Designing a minibinder for a Bacillaceae CoA pyrophosphatase

The target, CoA pyrophosphatase: MNQLSKDVYYYFQRRKASVLDSENYRRYSIFVPLMRINGSVHVIFEVRSDHVPQPGEICFPGGKVDKTDLTASDAAVRELCEEIGVSSQSVSITGELDYLVTPSKSMIFAYLGEIVEDESFHVNPDEVKEIFTVPLKDLMNITPQEHKINLSVQPEEGFPYHLIPNGEKYPWSAGIIHEKFYRINGYIIWGLTARILHHALEEIKKAGSSSF

The starting binder, 71 residues long: SELEERKAAAIAMIRLLFALELPVEAILLEAIRKAKAEGDKDELEVLKEADEVAIDLYREKKKEGREERDQ

In silico complex, binder last:
Amino acid sequence: MNQLSKDVYYYFQRRKASVLDSENYRRYSIFVPLMRINGSVHVIFEVRSDHVPQPGEICFPGGKVDKTDLTASDAAVRELCEEIGVSSQSVSITGELDYLVTPSKSMIFAYLGEIVEDESFHVNPDEVKEIFTVPLKDLMNITPQEHKINLSVQPEEGFPYHLIPNGEKYPWSAGIIHEKFYRINGYIIWGLTARILHHALEEIKKAGSSSF
Amino acid sequence: SELEERKAAAIAMIRLLFALELPVEAILLEAIRKAKAEGDKDELEVLKEADEVAIDLYREKKKEGREERDQ
């Protein structure tokens, strides 16, 4: 073969790159909800019920993107409405937040959005034990406590060390997970929720600083 | 009344779309967007009732999926 076929050139000229291996990833959508309460903007959080994984932990509304969702943002709205019982008419997306890819082969799409002030909440107790709100201004003034989780590489039994330089002494490049902890009103927000919260708060700050 | 008949028709449509596993939320959101753009307050009232039925269906489906995993 002296050169690539015309079909190969045609294909690569048209393909779009994505996250490698992501076609098999679980896809989740998360809605970071803002609502005006007593003249100020609040962020809404859920306390997970005893009927779901990670019971009692703090999360944003969200869930798995269903095959019947046309887009990830549709899934975010659907999960919000299902979990806290607000009408789709009362919900709007302000914009996209950054996407997350987790070590557990998940892609998480996050959206900043708003709920109309006068809307009533009717939480789904199968999913949500309770909701609480925090003024956006208070969250923006919190410096979260930061900690590290060091990752280590443990090759399988029978790993072919003879095929790599330095064998068993190979200097693996291990990673670090940076965890943030928000402590407010007796609640602890950490893990994925704190990671998304921190990102949203930083983007909101950037938007405000651009006017200076 | 014509408005009540429209609500019943919209609810029946939501149940059908859901049973056929069609993208109910996307369809609702587009209809809401169109009704808002046209200022059609009667249609928004119709769609609010359809939306409430959709929420009930979403909750029931999620509950059934959880019970299957717990068995």

The binder's second and third helices lie against a target surface that includes V77, R78, acidic E79, E82 and E83, and polar S87, S88 and Q89. Target loops carrying D66 to L70 and H122 to E127 flank the site. All structures and binding effects here come from computation, not experiment. Every replacement is in the binder, and each variant is built from and compared with the best design so far.

Q: Binder D51 hydrogen-bonds to target S87 and S88, while Y58 rests on target R78 and E82. What does D51S + Y58F do?

A: The modelled interaction gets much weaker, with no reliable bound structure. Both replacements remove hydrogen-bonding capacity, but neither can be blamed individually.

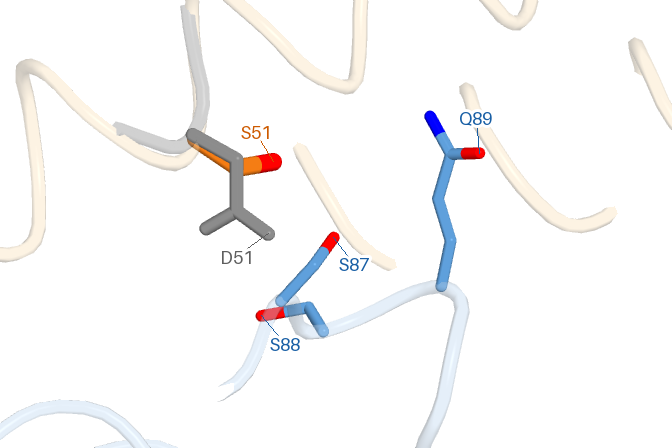
D51S, overlaid on the earlier pose near target S87, S88 and Q89, with the old side chain gray, the new orange and the target blue. Only one of the repeated predictions is pictured each time, with dashes for its possible hydrogen bonds; a bond that most other predictions lack is treated as absent in the text.

Q: E21 pairs with target K67, D51 bonds to the two serines, and K62 forms salt bridges with target E79, E82, E83 and E127. How does E21Q + D51L + K62R fare?

A: It is predicted to bind far worse and finds no dependable placement. Arginine stays positive, but the other replacements remove charged partners, which may contribute.

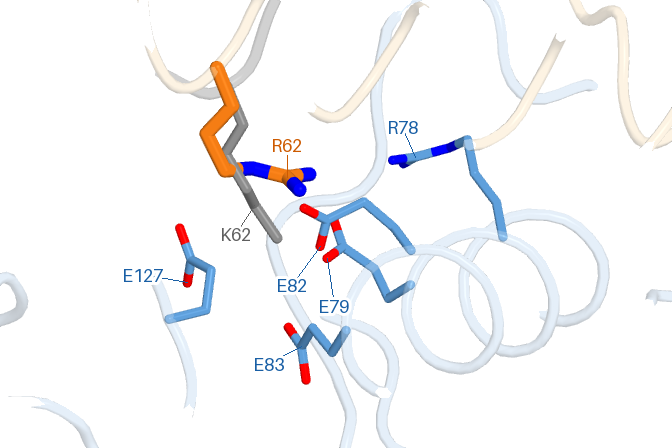
K62R, overlaid on the earlier pose among target E79, E82, E83 and E127.

Q: E25 touches target R78 and bonds to S88, R59 bonds to the target backbone at E82 and H122, and K61 pairs with target D66. What follows from E25Q + R59N + K61Y?

A: A large predicted loss, with the binding geometry uncertain. Removing two positive charges beside an acidic surface is a plausible cause.

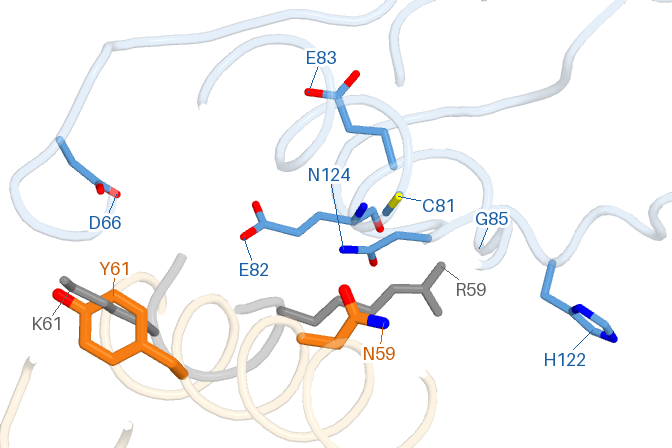
R59N and K61Y near target D66, E82 and H122.

Q: V24 only grazes target T68, E25 meets target R78 and S88, and R59 reaches the target backbone. What about V24H + E25Q + R59L?

A: The modelled interface deteriorates sharply, leaving no trustworthy arrangement. Leucine cannot supply arginine's hydrogen bonds, though the other replacements may matter too.

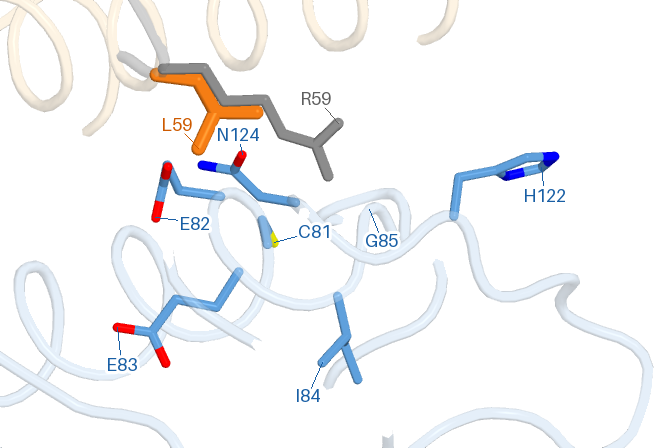
R59L, overlaid on the earlier pose beside target E82, H122 and N124.

Q: Loop residue P23 brushes target T68 and L70, and E25 lies against target R78 and S88. How does P23N + E25W compare?

A: This variant is expected to be a much weaker binder. W25 packs against target R78, C81 and S88, while N23 remains peripheral and binder D51 loses its packing on S87. The bulky ring may unsettle the fit, or the loop may miss proline's rigidity.

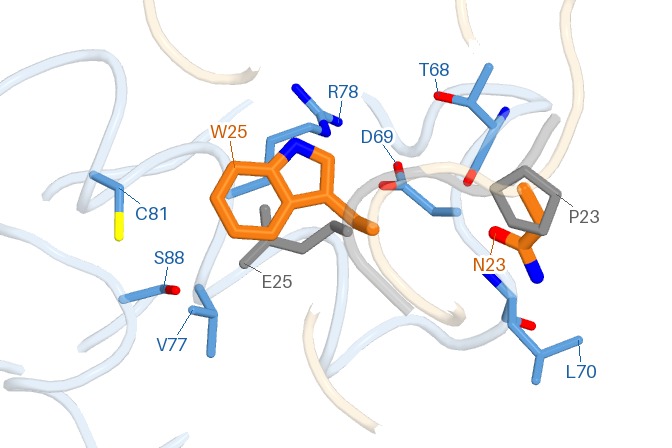
E25W and P23N with target T68, L70, R78, C81 and S88.

Q: E21 pairs with target K67, L22 skims T68, and I32 sits against target S88 and Q89. What happens with E21D + L22S + I32A?

A: The modelled interaction gets far weaker. D21 keeps the salt bridge, but A32 reaches only Q89, and binder K36 loses its bond to that residue's backbone. Alanine may be too small to support this edge.

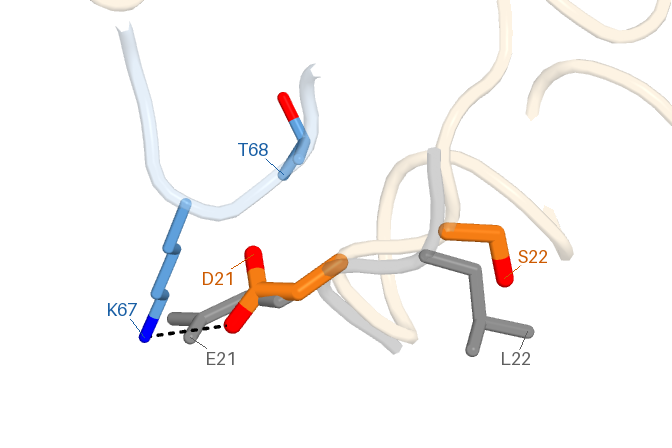
E21D and L22S beside target K67 and T68.

Q: D51 bonds to the target serines, K61 pairs with target D66, and K62 with four target glutamates. What is the effect of D51E + K61R + K62L?

A: Predicted binding is far worse, and no convincing complex emerges. Two replacements conserve charge, so suspicion falls on leucine, which cannot balance the acidic cluster.

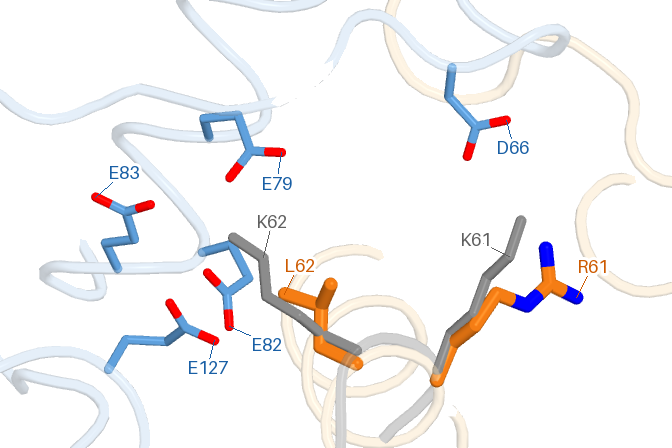
K62L and K61R, overlaid on the earlier pose with target D66, E79, E82, E83 and E127.

Q: K36 hydrogen-bonds to the backbone of target Q89, and K62 sits among the target glutamates. How does K36R + K62Q turn out?

A: It brings a large predicted loss, without a settled position on the target. Neutral glutamine cannot form salt bridges, a likely cost, although K36R is not tested alone.

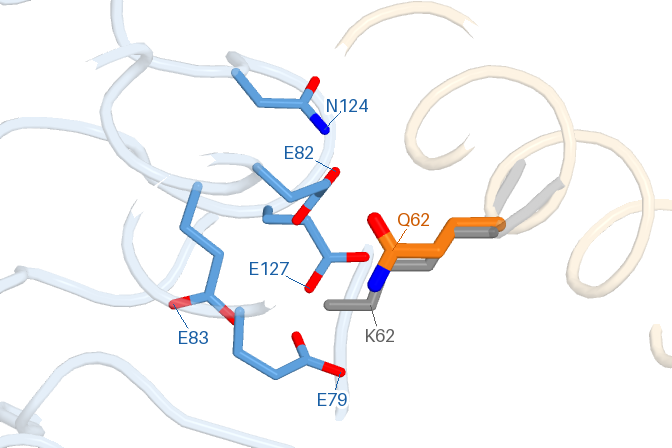
K62Q, overlaid on the earlier pose near target E79, E82, E83 and E127.

Q: L22 lightly touches target T68, E25 contacts target R78 and S88, and R59 bonds to the E82 and H122 backbone. What does L22K + E25L + R59L yield?

A: The modelled interface deteriorates badly, and the docking is unreliable. This is another loss involving position 59, which suggests that its arginine matters.

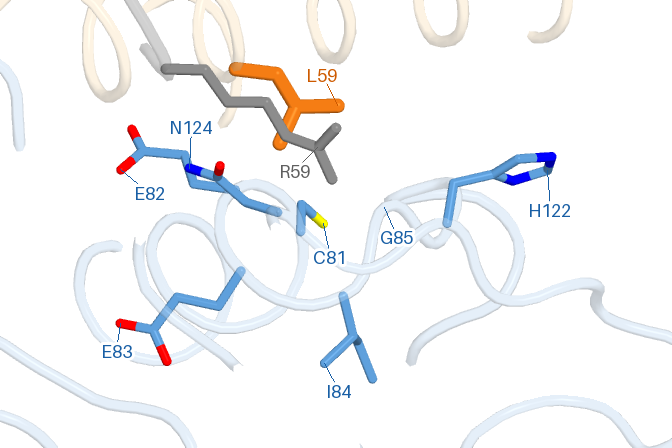
R59L beside target E82, H122 and N124.

Q: A26 rests on target L70, while L44 packs against target Q89 and bonds to it through its own backbone. What comes of A26T + L44K?

A: The variant is predicted to bind worse. T26 adds a hydrogen bond to target D74, while K44 keeps the backbone bond but loses the packing. The new bond apparently fails to compensate.

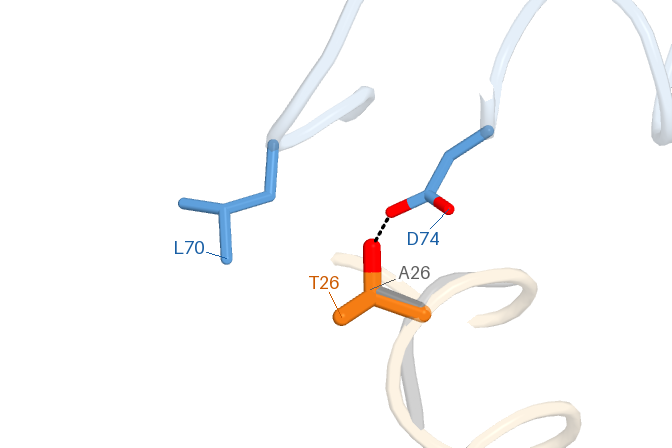
A26T next to target L70 and D74.

Q: F18, in the first helix, has no lasting target contact, and E25 touches target R78 and S88. How does F18H + E25M fare?

A: The modelled interaction gets stronger, making this the best design so far. M25 packs against target D74, V77, R78 and S88, while H18 stays clear. Flexible, uncharged methionine may fit especially well here, though F18H could contribute indirectly.

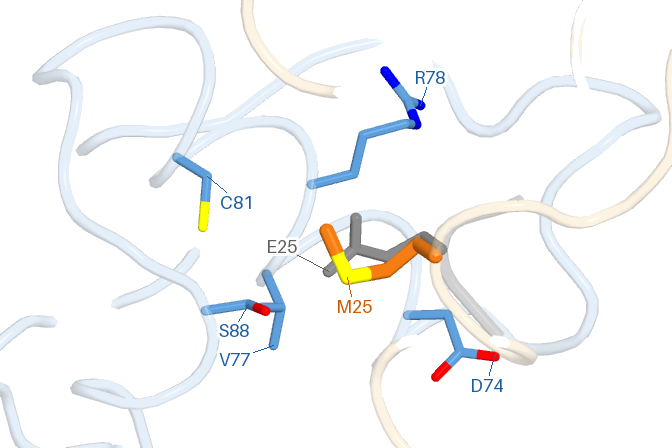
E25M among target D74, V77, R78 and S88.

Q: L29 lies on target V77, I32 on target S88 and Q89, and L57 makes no regular contact. What happens with L29F + I32V + L57V?

A: A much weaker binder is expected. F29 spreads over target D74, V77 and S88, exactly the contacts binder M25 loses, and V32 reaches only Q89. The ring probably competes with methionine for space.

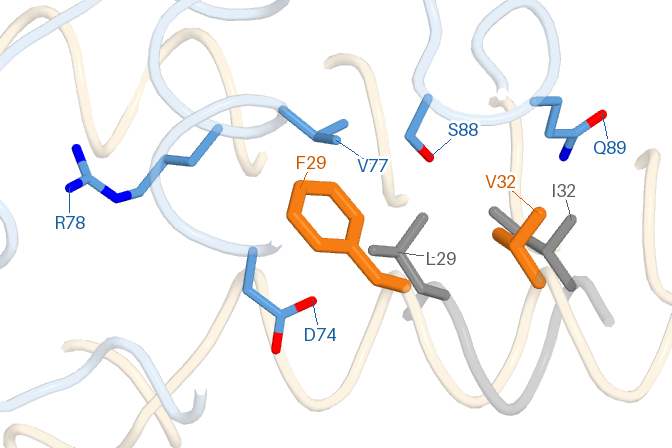
L29F and I32V with target D74, V77, S88 and Q89.

Q: Y58 packs against target R78 and E82, whereas L20 and E64 have no persistent target partners. What does L20G + Y58F + E64R do?

A: The modelled interface improves, and all three replacements carry forward. F58 keeps the same packing, suggesting that the hydroxyl is dispensable. G20 and R64 stay off the target, so contacts do not explain the gain.

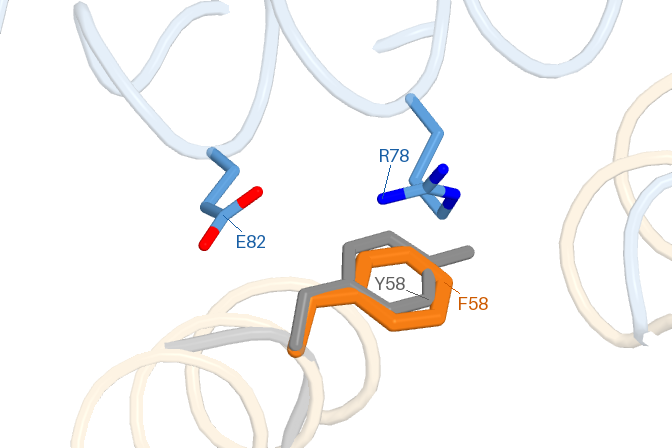
Y58F against target R78 and E82.

Q: D51 bonds to target S87 and S88, while E43 and G65 lack stable target contacts. How does E43M + D51S + G65D compare?

A: Predicted binding is about unchanged, and the variant is not kept. S51 retains a bond to target S88, perhaps enough here, though binder L44 loses its packing on Q89. Both D51S and Y58F thus appear tolerable in later designs, leaving their earlier joint loss unexplained.

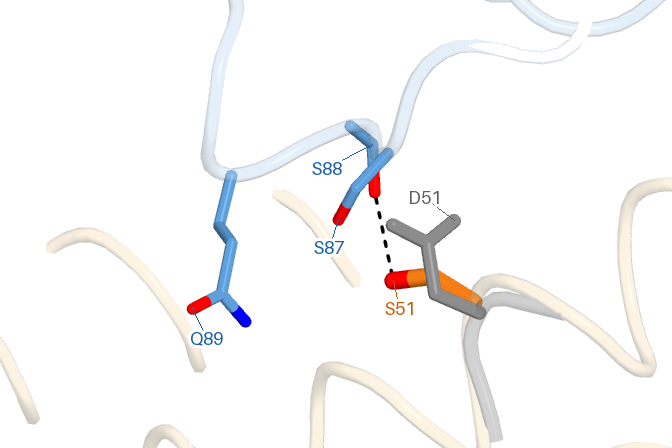
D51S near target S87, S88 and Q89.

Q: A26 touches target L70, and R59 bonds to the target backbone at E82 and H122 while packing on E82 and N124. What follows from A26D + R59K?

A: The modelled interaction gets much weaker. D26 gains backbone bonds to target L70 and T71 but sits near negative D69 and D74. K59 only packs on E82. Charge repulsion and the loss of arginine's hydrogen bonds probably both count.

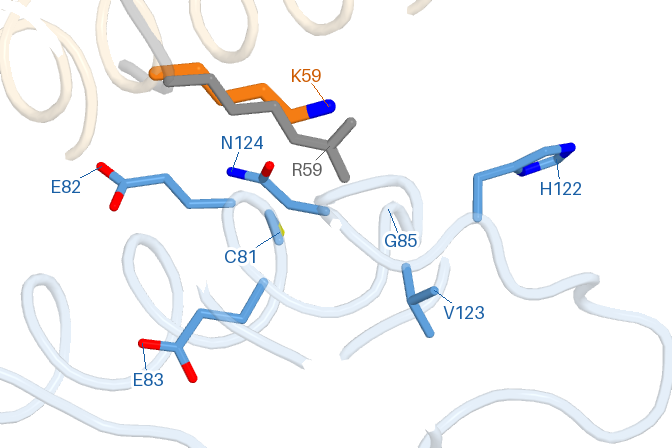
R59K beside target E82, H122 and N124.

Q: L29 packs on target V77, L44 on target Q89, and R66 pairs with target E127. What is the result of L29T + L44T + R66Y?

A: The predicted loss is large. T29 merely brushes target D74, T44 keeps only its backbone bond, and Y66 grazes target V52 and E127. Losing two packing contacts and a salt bridge together is the likely reason.

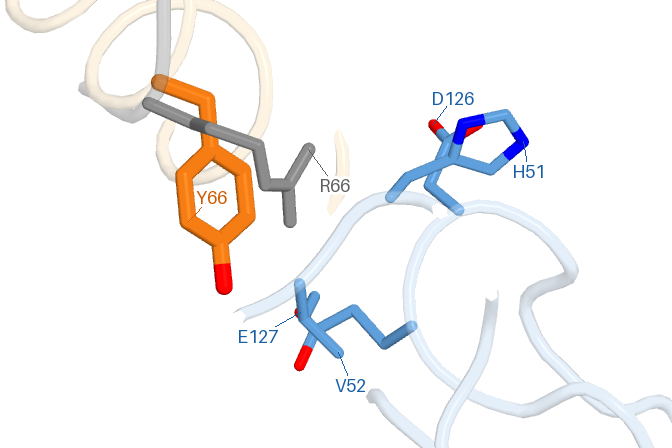
R66Y near target V52 and E127.

The overall best design carries F18H + L20G + E25M + Y58F + E64R. It is predicted to bind far better than the start, with a confidently modelled interface.

Its sequence: SELEERKAAAIAMIRLLHAGELPVMAILLEAIRKAKAEGDKDELEVLKEADEVAIDLFREKKKRGREERDQ

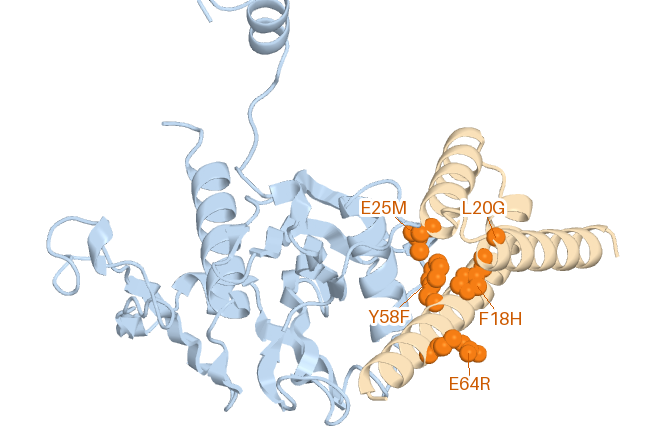
The final complex, with the target pale blue, the binder pale orange and the changed side chains as orange spheres.

Since replacements always came in groups, the preferences at individual positions are inferences. The predictions favor positive binder residues facing the target's acidic side: K62 in the glutamate cluster, K61 by D66 and R66 by E127. At 59 they favor arginine, whose backbone contacts lysine does not reproduce.

For packing, they favor methionine at 25 against target R78 and S88, small A26 against L70, L29 against V77, I55 against C81, and an aromatic ring at 58 over R78 and E82. Binder I32, L44 and K36 hold target Q89, E21 pairs with K67, and aspartate or serine at 51 bonds to S88.

They disfavor removing those positive charges, placing an acid at 26, putting bulky rings at 25 or 29, and shrinking the side chains at 29, 32 or 44.